Mutating a minibinder against a Prp3 domain protein

The target is the small nuclear ribonucleoprotein Prp3 C-terminal domain-containing protein from Chrysomeloidea.

Target sequence: MCILCISWLQENAKKYIKLEEKPKQKEIKEEEYVRYWIYSHHIYSKPKRQEVVHLANELDITGFCMPGKPGIICIEGSSDSCTEWWQTIKSMNWKQIFIKVIERDGQKNGNSFRKFGKLQETVFQNRGPKFNHMDMGEFLKYLEKHEVGYVFKDLFGVEPKSEEK

Starting binder sequence: SLIERLEERLKAYKRAFYITRWKLRVIQRRNNGEGDDDDDDDPPPDLTEAEAKAMLAMLAVIIRELEIILAILSA

The two are predicted to dock like this:
Amino acid sequence: MCILCISWLQENAKKYIKLEEKPKQKEIKEEEYVRYWIYSHHIYSKPKRQEVVHLANELDITGFCMPGKPGIICIEGSSDSCTEWWQTIKSMNWKQIFIKVIERDGQKNGNSFRKFGKLQETVFQNRGPKFNHMDMGEFLKYLEKHEVGYVFKDLFGVEPKSEEK
Amino acid sequence: SLIERLEERLKAYKRAFYITRWKLRVIQRRNNGEGDDDDDDDPPPDLTEAEAKAMLAMLAVIIRELEIILAILSA
């Protein structure tokens, strides 16, 4: 069935292309870059962590994933890529996950808007006890190294109900 | 428009592909004795490994065909 549906679309797509569009020179220009700061009750599942990273790399998204409790994910990239990543990732079963902070590249700096490299897991656990204890001091140092230390207060002190819904 | 509808469907099929890929990983870990649902809130749907692989193969075909159609329409 799905194969037949796709074949029909290939065969008939040009018949429906009339819905025209005039590409006024109204610029739509290059990509708008964004950075999402995502807060999760916890991130432990290895399959979910693999998808978080793999999908981000497939979509040319930079950032990091901090597993543990709480879990924090930062993604940055084009608005379209970050939206697709988020819609997919939030559909996986999470106890609680939401976008807590959104940053937009209003000055169109492009790649220089990014603060991180290729998305990978970064862990800030204490070395002593065997708990999933986040070392907040090491996390803050990491954020400061990447010139985003300002967000720490927003991640842990400000209510997250802004626009992710 | 037709293009916008096809783009929306393509996004939906891609999401289904990525979710099924994630479910397959969960199934395979469970089959290896490593699964643990408590970390993920809800158990995955009832899919066998064979069913998940078949869905991925079907979704890959659909996604490829839609990408070709959209490339033709956008040229």

Every structure and binding effect described here is a computational prediction, not a measurement.

With arginine 25 changed to tyrosine, would the binder hold the target more firmly?

Result: No, it is predicted to hold about as firmly as before. Arg25, in the binder's first helix, lies against target Pro47 and Gln50, forms a salt bridge with Glu51 and hydrogen-bonds to His54. Tyrosine keeps only Pro47. The binder shifts, and new hydrogen bonds to target His42 and Asn93 may offset the losses. The starting sequence remains the working design.

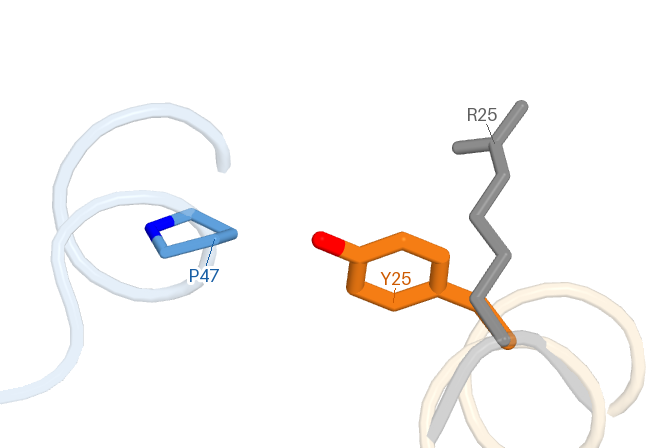
Arginine 25 to tyrosine beside target Pro47, with the old side chain gray, the new one orange and the target blue. Dashes in these pictures mark polar contacts in a single prediction; the text goes by what most predictions agree on, which may be fewer bonds.

Any binding penalty from serine 1 to alanine plus aspartate 42 to glutamate?

Result: None is predicted, and no bonus either. Both binder positions lie in loops and at most graze the target, before or after. Binder Asp41 gains a salt bridge to target Lys48 without evident benefit, and neither mutation is kept.

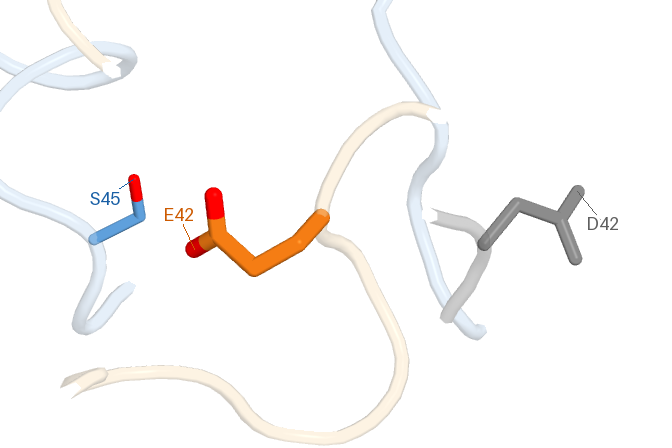
Aspartate 42 to glutamate, with target Ser45.

Is glutamate 65 to aspartate bad news for binding?

Result: No, the prediction is neither good nor bad. This third-helix position has no lasting target contact with either acid, which may be why shortening it matters little, even though the binder moves. The mutation is dropped.

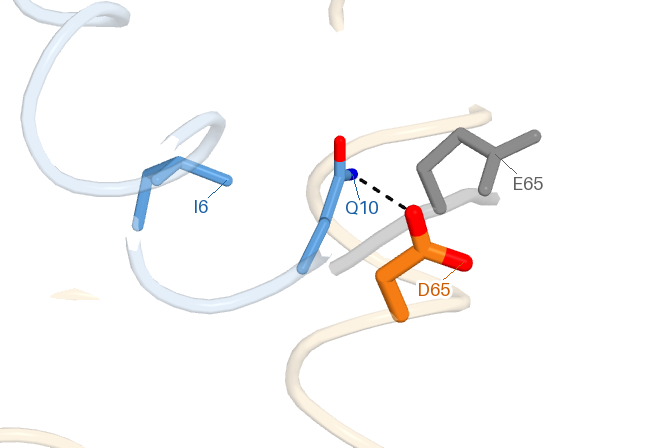
Glutamate 65 to aspartate, with target Ile6 and Gln10.

Would changing leucine 2 to isoleucine give a firmer hold?

Result: No, the computed hold is about the same. Leu2, at the start of the binder's first helix, rests on target Tyr16, and isoleucine loses that contact. It appears dispensable, and the working design stays as it is.

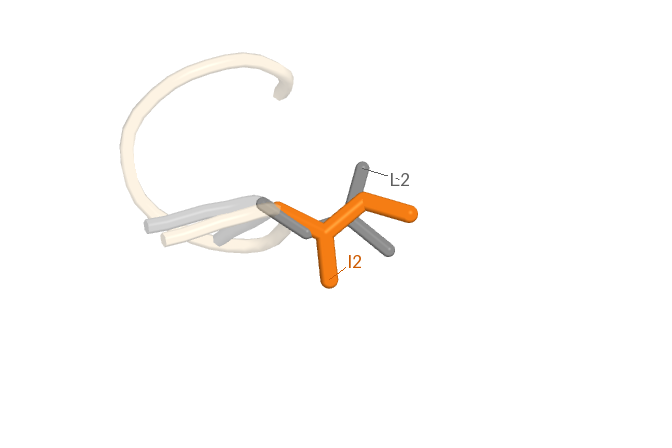
Leucine 2 to isoleucine, with no target residue close enough to draw.

Does leucine 73 to isoleucine carry a binding penalty?

Result: Neither a penalty nor a bonus is predicted. Leu73, in the binder's third helix, sits against target Ala13 and Ile17, while isoleucine holds on to neither. This hydrophobic contact also seems to contribute little, and the candidate is set aside.

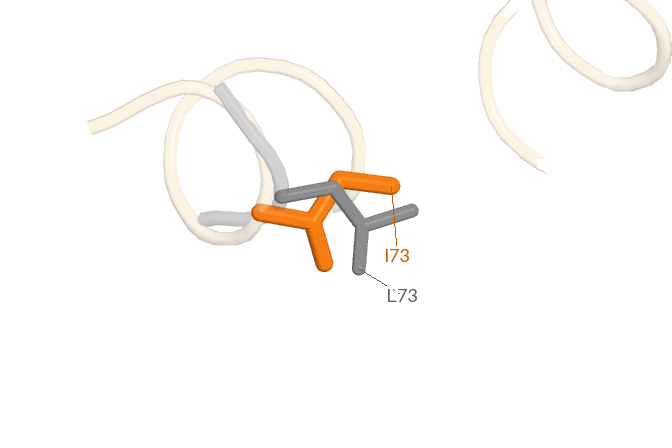
Leucine 73 to isoleucine, with no target residue within drawing range.

Is it bad news for binding to change isoleucine 19 to lysine?

Result: No, predicted binding is neither better nor worse. Both side chains reach from the first helix to target Ser91, with lysine's carbon stem plausibly standing in for isoleucine. The binder shifts and adds a backbone hydrogen bond between its Asp41 and target Lys48, but the lysine is not kept.

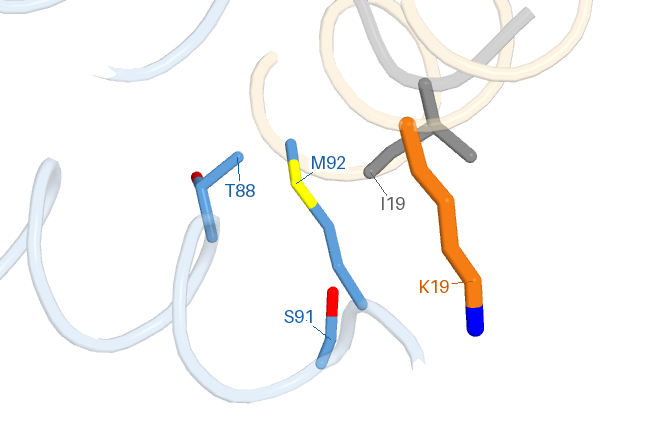
Isoleucine 19 to lysine, with target Thr88, Ser91 and Met92.

If we change tyrosine 18 to serine, does the binder hold on more firmly?

Result: Yes, more firmly, by prediction. Tyr18, in the binder's first helix, leans on target Leu55 and Thr88. Serine trades that packing for a hydrogen bond to target Glu51, and its small size may let the helix settle better. As the binder moves, its Asp41 gains a backbone hydrogen bond with target Lys48 and its Ile69 leaves target Leu9. This candidate becomes the working design.

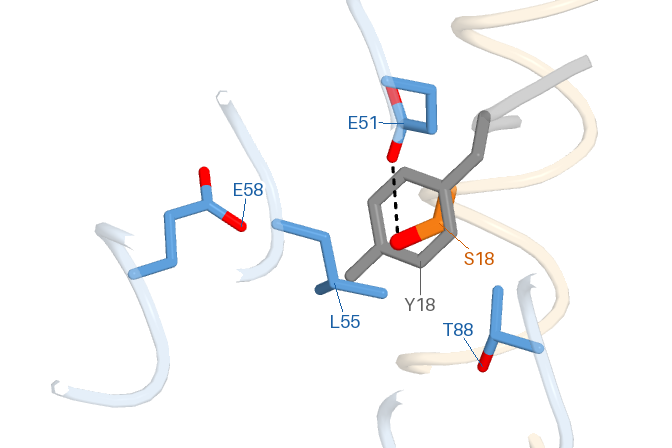
Tyrosine 18 to serine, with target Glu51, Leu55, Glu58 and Thr88.

Any cost to binding from lysine 11 to proline together with arginine 21 to tyrosine?

Result: Yes, a large predicted cost. Binder Lys11 lies against target Glu84, while binder Arg21 forms salt bridges with target Glu51 and Glu58 and touches His54. After the mutations, the binder cannot be placed reliably. Proline could disrupt the first helix, and tyrosine lacks the charge to pair with acids, so either or both may be responsible. Both are discarded.

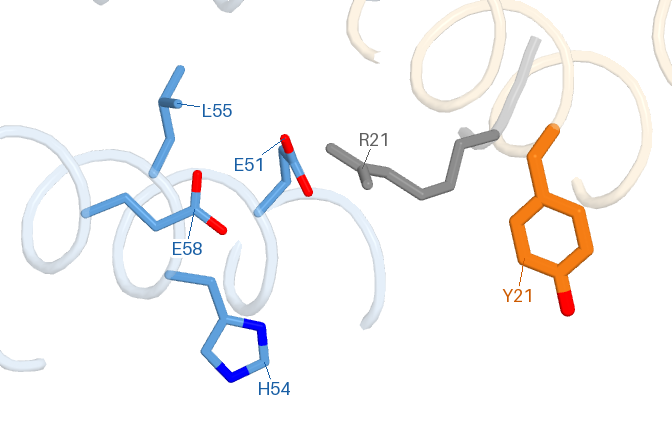
Arginine 21 to tyrosine, with target Glu51, His54, Leu55 and Glu58.

Does tryptophan 22 to tyrosine spell bad news for binding?

Result: Yes, very bad news in the prediction. Trp22, in the binder's first helix, nestles against target Pro47, Lys48 and Met92. Tyrosine reaches the same residues and adds a hydrogen bond to target Asn93, but the binder sits differently. The contacts alone do not explain the loss; perhaps the larger double ring fills this site better. Tryptophan stays.

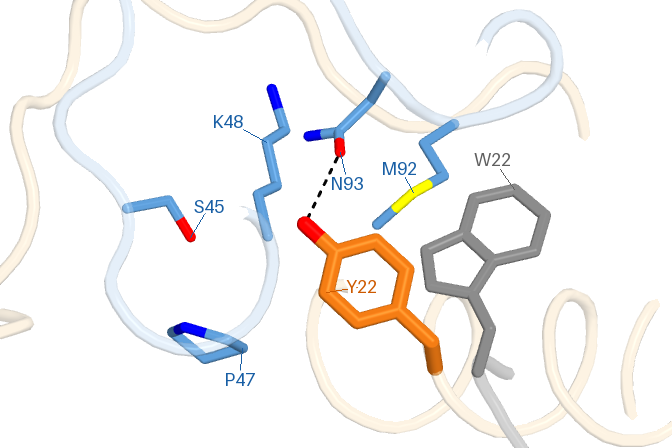
Tryptophan 22 to tyrosine, with target Ser45, Pro47, Lys48, Met92 and Asn93.

Would aspartate 40 to glutamate and aspartate 41 to serine tighten the binder's grip?

Result: No, the modelled grip is far weaker. In the binder's second helix, Asp40 only brushes target Asn93, and glutamate loses even that. Binder Asp41 packs against and hydrogen-bonds to target His42, with backbone hydrogen bonds to Lys48 and Asn93. In the shifted complex, serine retains only the His42 hydrogen bond. That loss is a plausible cause, though the mutations are not tested separately. Neither is kept.

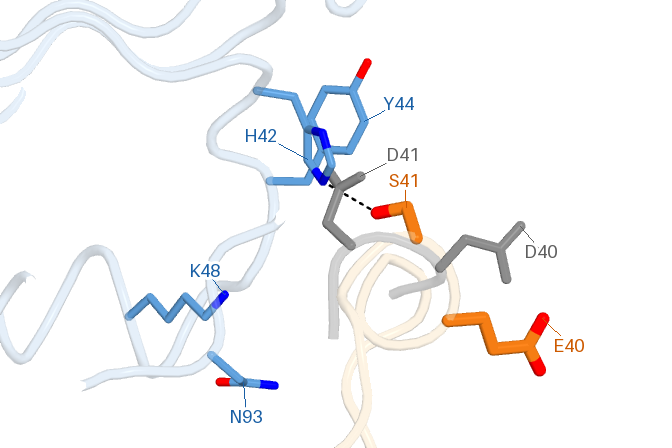
Aspartate 40 to glutamate and aspartate 41 to serine, with target His42, Tyr44, Lys48 and Asn93.

Any binding penalty from methionine 55 to valine and methionine 58 to valine?

Result: Yes, a heavy one is predicted. In the binder's third helix, Met55 touches target Trp8, while Met58 and both valines make no steady contact. The binder shifts, gaining some contacts but losing the bonds from its Ser18 and Arg21 to target Glu51. Short, branched valine suits helices less well, so the pair may disturb the binder's own structure. The methionines stay.

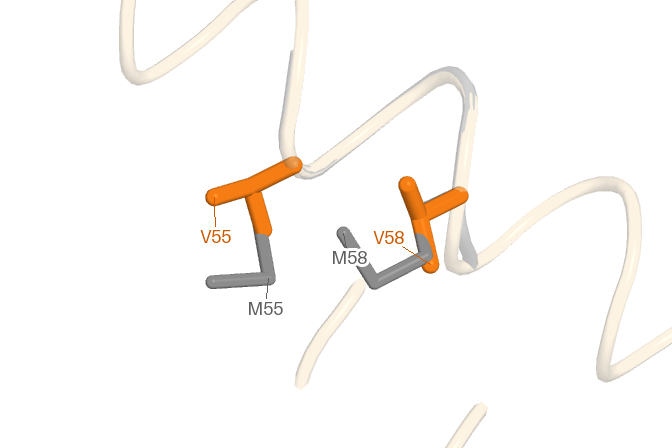
Methionine 55 to valine and methionine 58 to valine, with no target residue near enough to show.

Are arginine 5 to glutamate and alanine 12 to aspartate bad news for binding?

Result: No, neither good nor bad, as computed. In the first helix, position 5 stays clear of the target, and position 12 goes from grazing target Tyr16 to grazing Ile17 as the binder shifts. Such marginal sites seem to tolerate negative charge. The working design is unchanged.

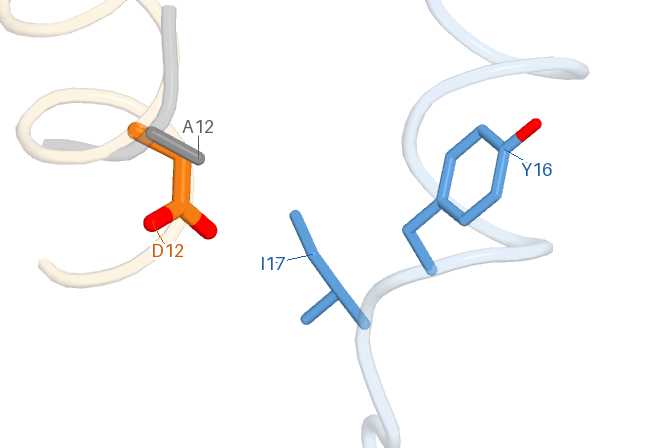
Alanine 12 to aspartate, with target Tyr16 and Ile17.

With lysine 11 changed to glutamate, would the binder cling more firmly?

Result: No, far less firmly, according to the prediction. Binder Lys11 puts a positive side chain against target Glu84. Glutamate brings a negative charge to the same spot, and the binder shifts. Repulsion between the acids is the likely reason, and lysine is retained.

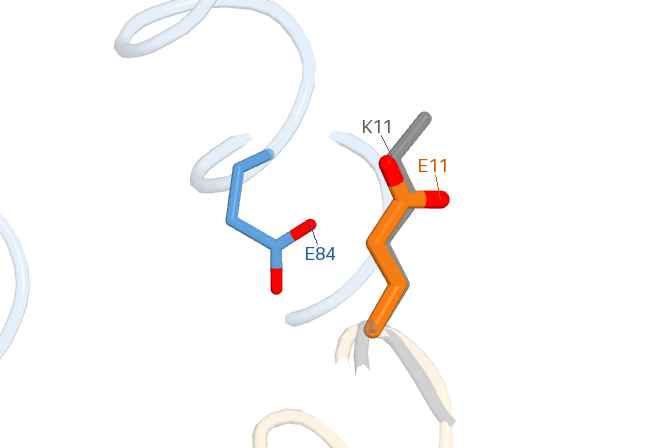
Lysine 11 to glutamate, with target Glu84.

Is there a binding penalty for lysine 14 to arginine plus isoleucine 19 to leucine?

Result: None; the prediction is a bonus. Position 14 of the first helix has no stable target contact either way. In the working design, binder Ile19 only skims target Thr88 and Ser91, whereas leucine packs against both, perhaps because it branches farther from the backbone. The binder shifts, its Asp36 gaining a salt bridge to target Lys46 and its Asp42 losing one to target Lys48. Neither mutation can be credited alone, and both enter the working design.

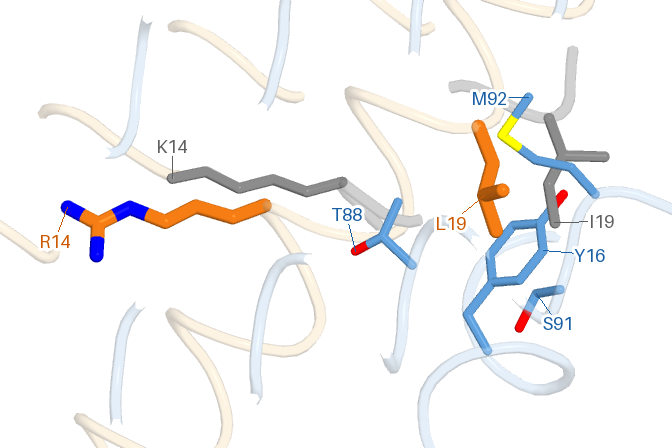
Lysine 14 to arginine and isoleucine 19 to leucine, with target Tyr16, Thr88, Ser91 and Met92.

Is glutamate 7 to lysine, combined with arginine 25 to tyrosine, bad news for binding?

Result: Yes, predicted binding is far worse. Glu7, in the binder's first helix, makes no lasting target contact, but binder Arg25 engages target Pro47, Gln50, Glu51 and His54. The candidate has no dependable placement on the target. Losing the arginine is a tempting explanation, yet that mutation alone is neutral in the starting design, so the new lysine or the changed background may matter. Both mutations are dropped.

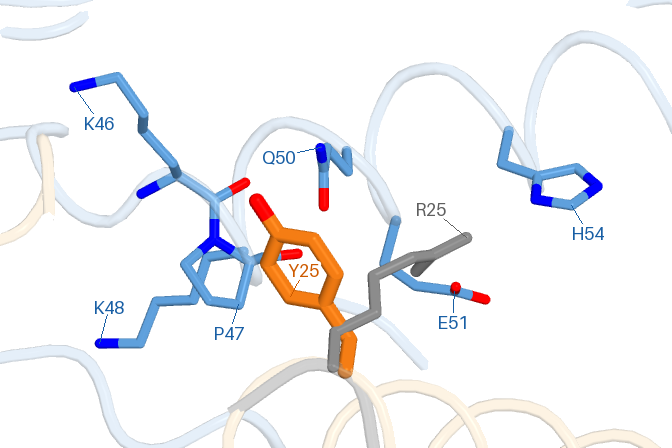
Arginine 25 to tyrosine, laid onto the working design's pose, with target Lys46, Pro47, Lys48, Gln50, Glu51 and His54.

Would tryptophan 22 to tyrosine along with arginine 25 to tyrosine make the hold firmer?

Result: No, the predicted hold is much weaker. Binder Tyr22 keeps target Pro47, Lys48 and Met92 and hydrogen-bonds to Asn93, but loses tryptophan's contact with Glu51. Binder Tyr25 keeps none of the arginine's contacts, and in the shifted complex binder Ser18 also lets go of target Glu51. Contacts gained elsewhere apparently cannot compensate. The blame cannot be divided, although tyrosine at 22 does badly alone in an earlier candidate. Neither mutation is kept.

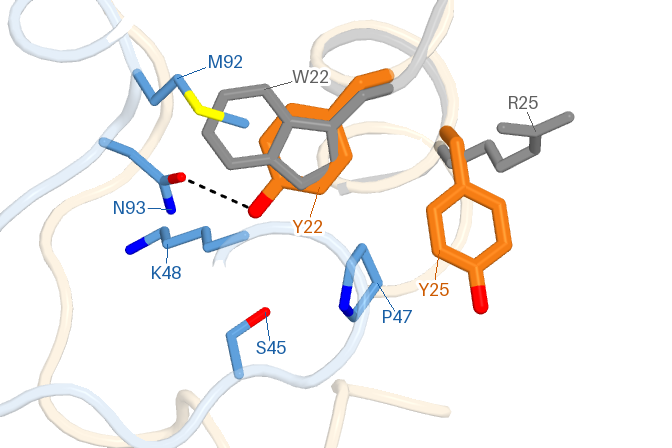
Tryptophan 22 to tyrosine and arginine 25 to tyrosine, with target Ser45, Pro47, Lys48, Met92 and Asn93.

The best design carries tyrosine 18 to serine, lysine 14 to arginine and isoleucine 19 to leucine. It is predicted to bind far better than the start, with a confidently modelled interface.

Final binder sequence: SLIERLEERLKAYRRAFSLTRWKLRVIQRRNNGEGDDDDDDDPPPDLTEAEAKAMLAMLAVIIRELEIILAILSA

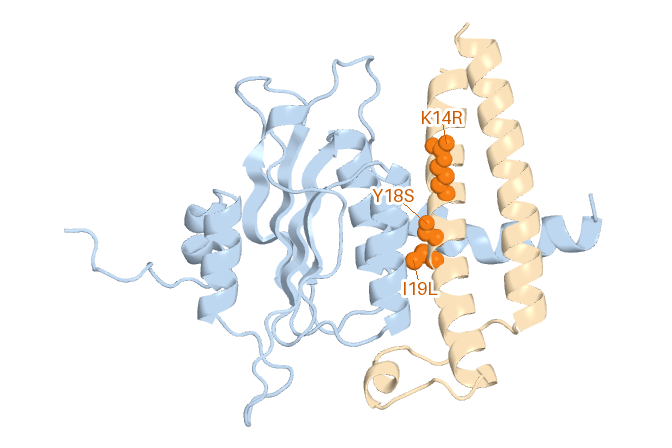
The whole final complex, with the target pale blue, the binder pale orange and the mutated side chains as orange spheres.

The predictions favor a first helix that meets the target's acids with positive side chains: binder Lys11 and Arg15 at target Glu84, binder Arg21 at target Glu51 and Glu58, and binder Arg25 at target Glu51. Among these they favor a small hydrogen-bonding serine at 18, and tryptophan at 22 against target Pro47, Lys48 and Met92. Leucine at 19, resting on target Thr88 and Ser91, is favored in company with arginine at 14. Beyond this helix, binder Asp36 pairs with target Lys46, and binder Asp41 bonds to target His42 and Lys48.

The predictions argue against glutamate at 11 and tyrosine at 22, each costly alone. Paired mutations also suggest caution with proline in the first helix, tyrosine in place of the arginines at 21 and 25, changes to the aspartates at 40 and 41, and valines at 55 and 58. Conservative swaps at binder positions 2, 65 and 73 offer no predicted gain.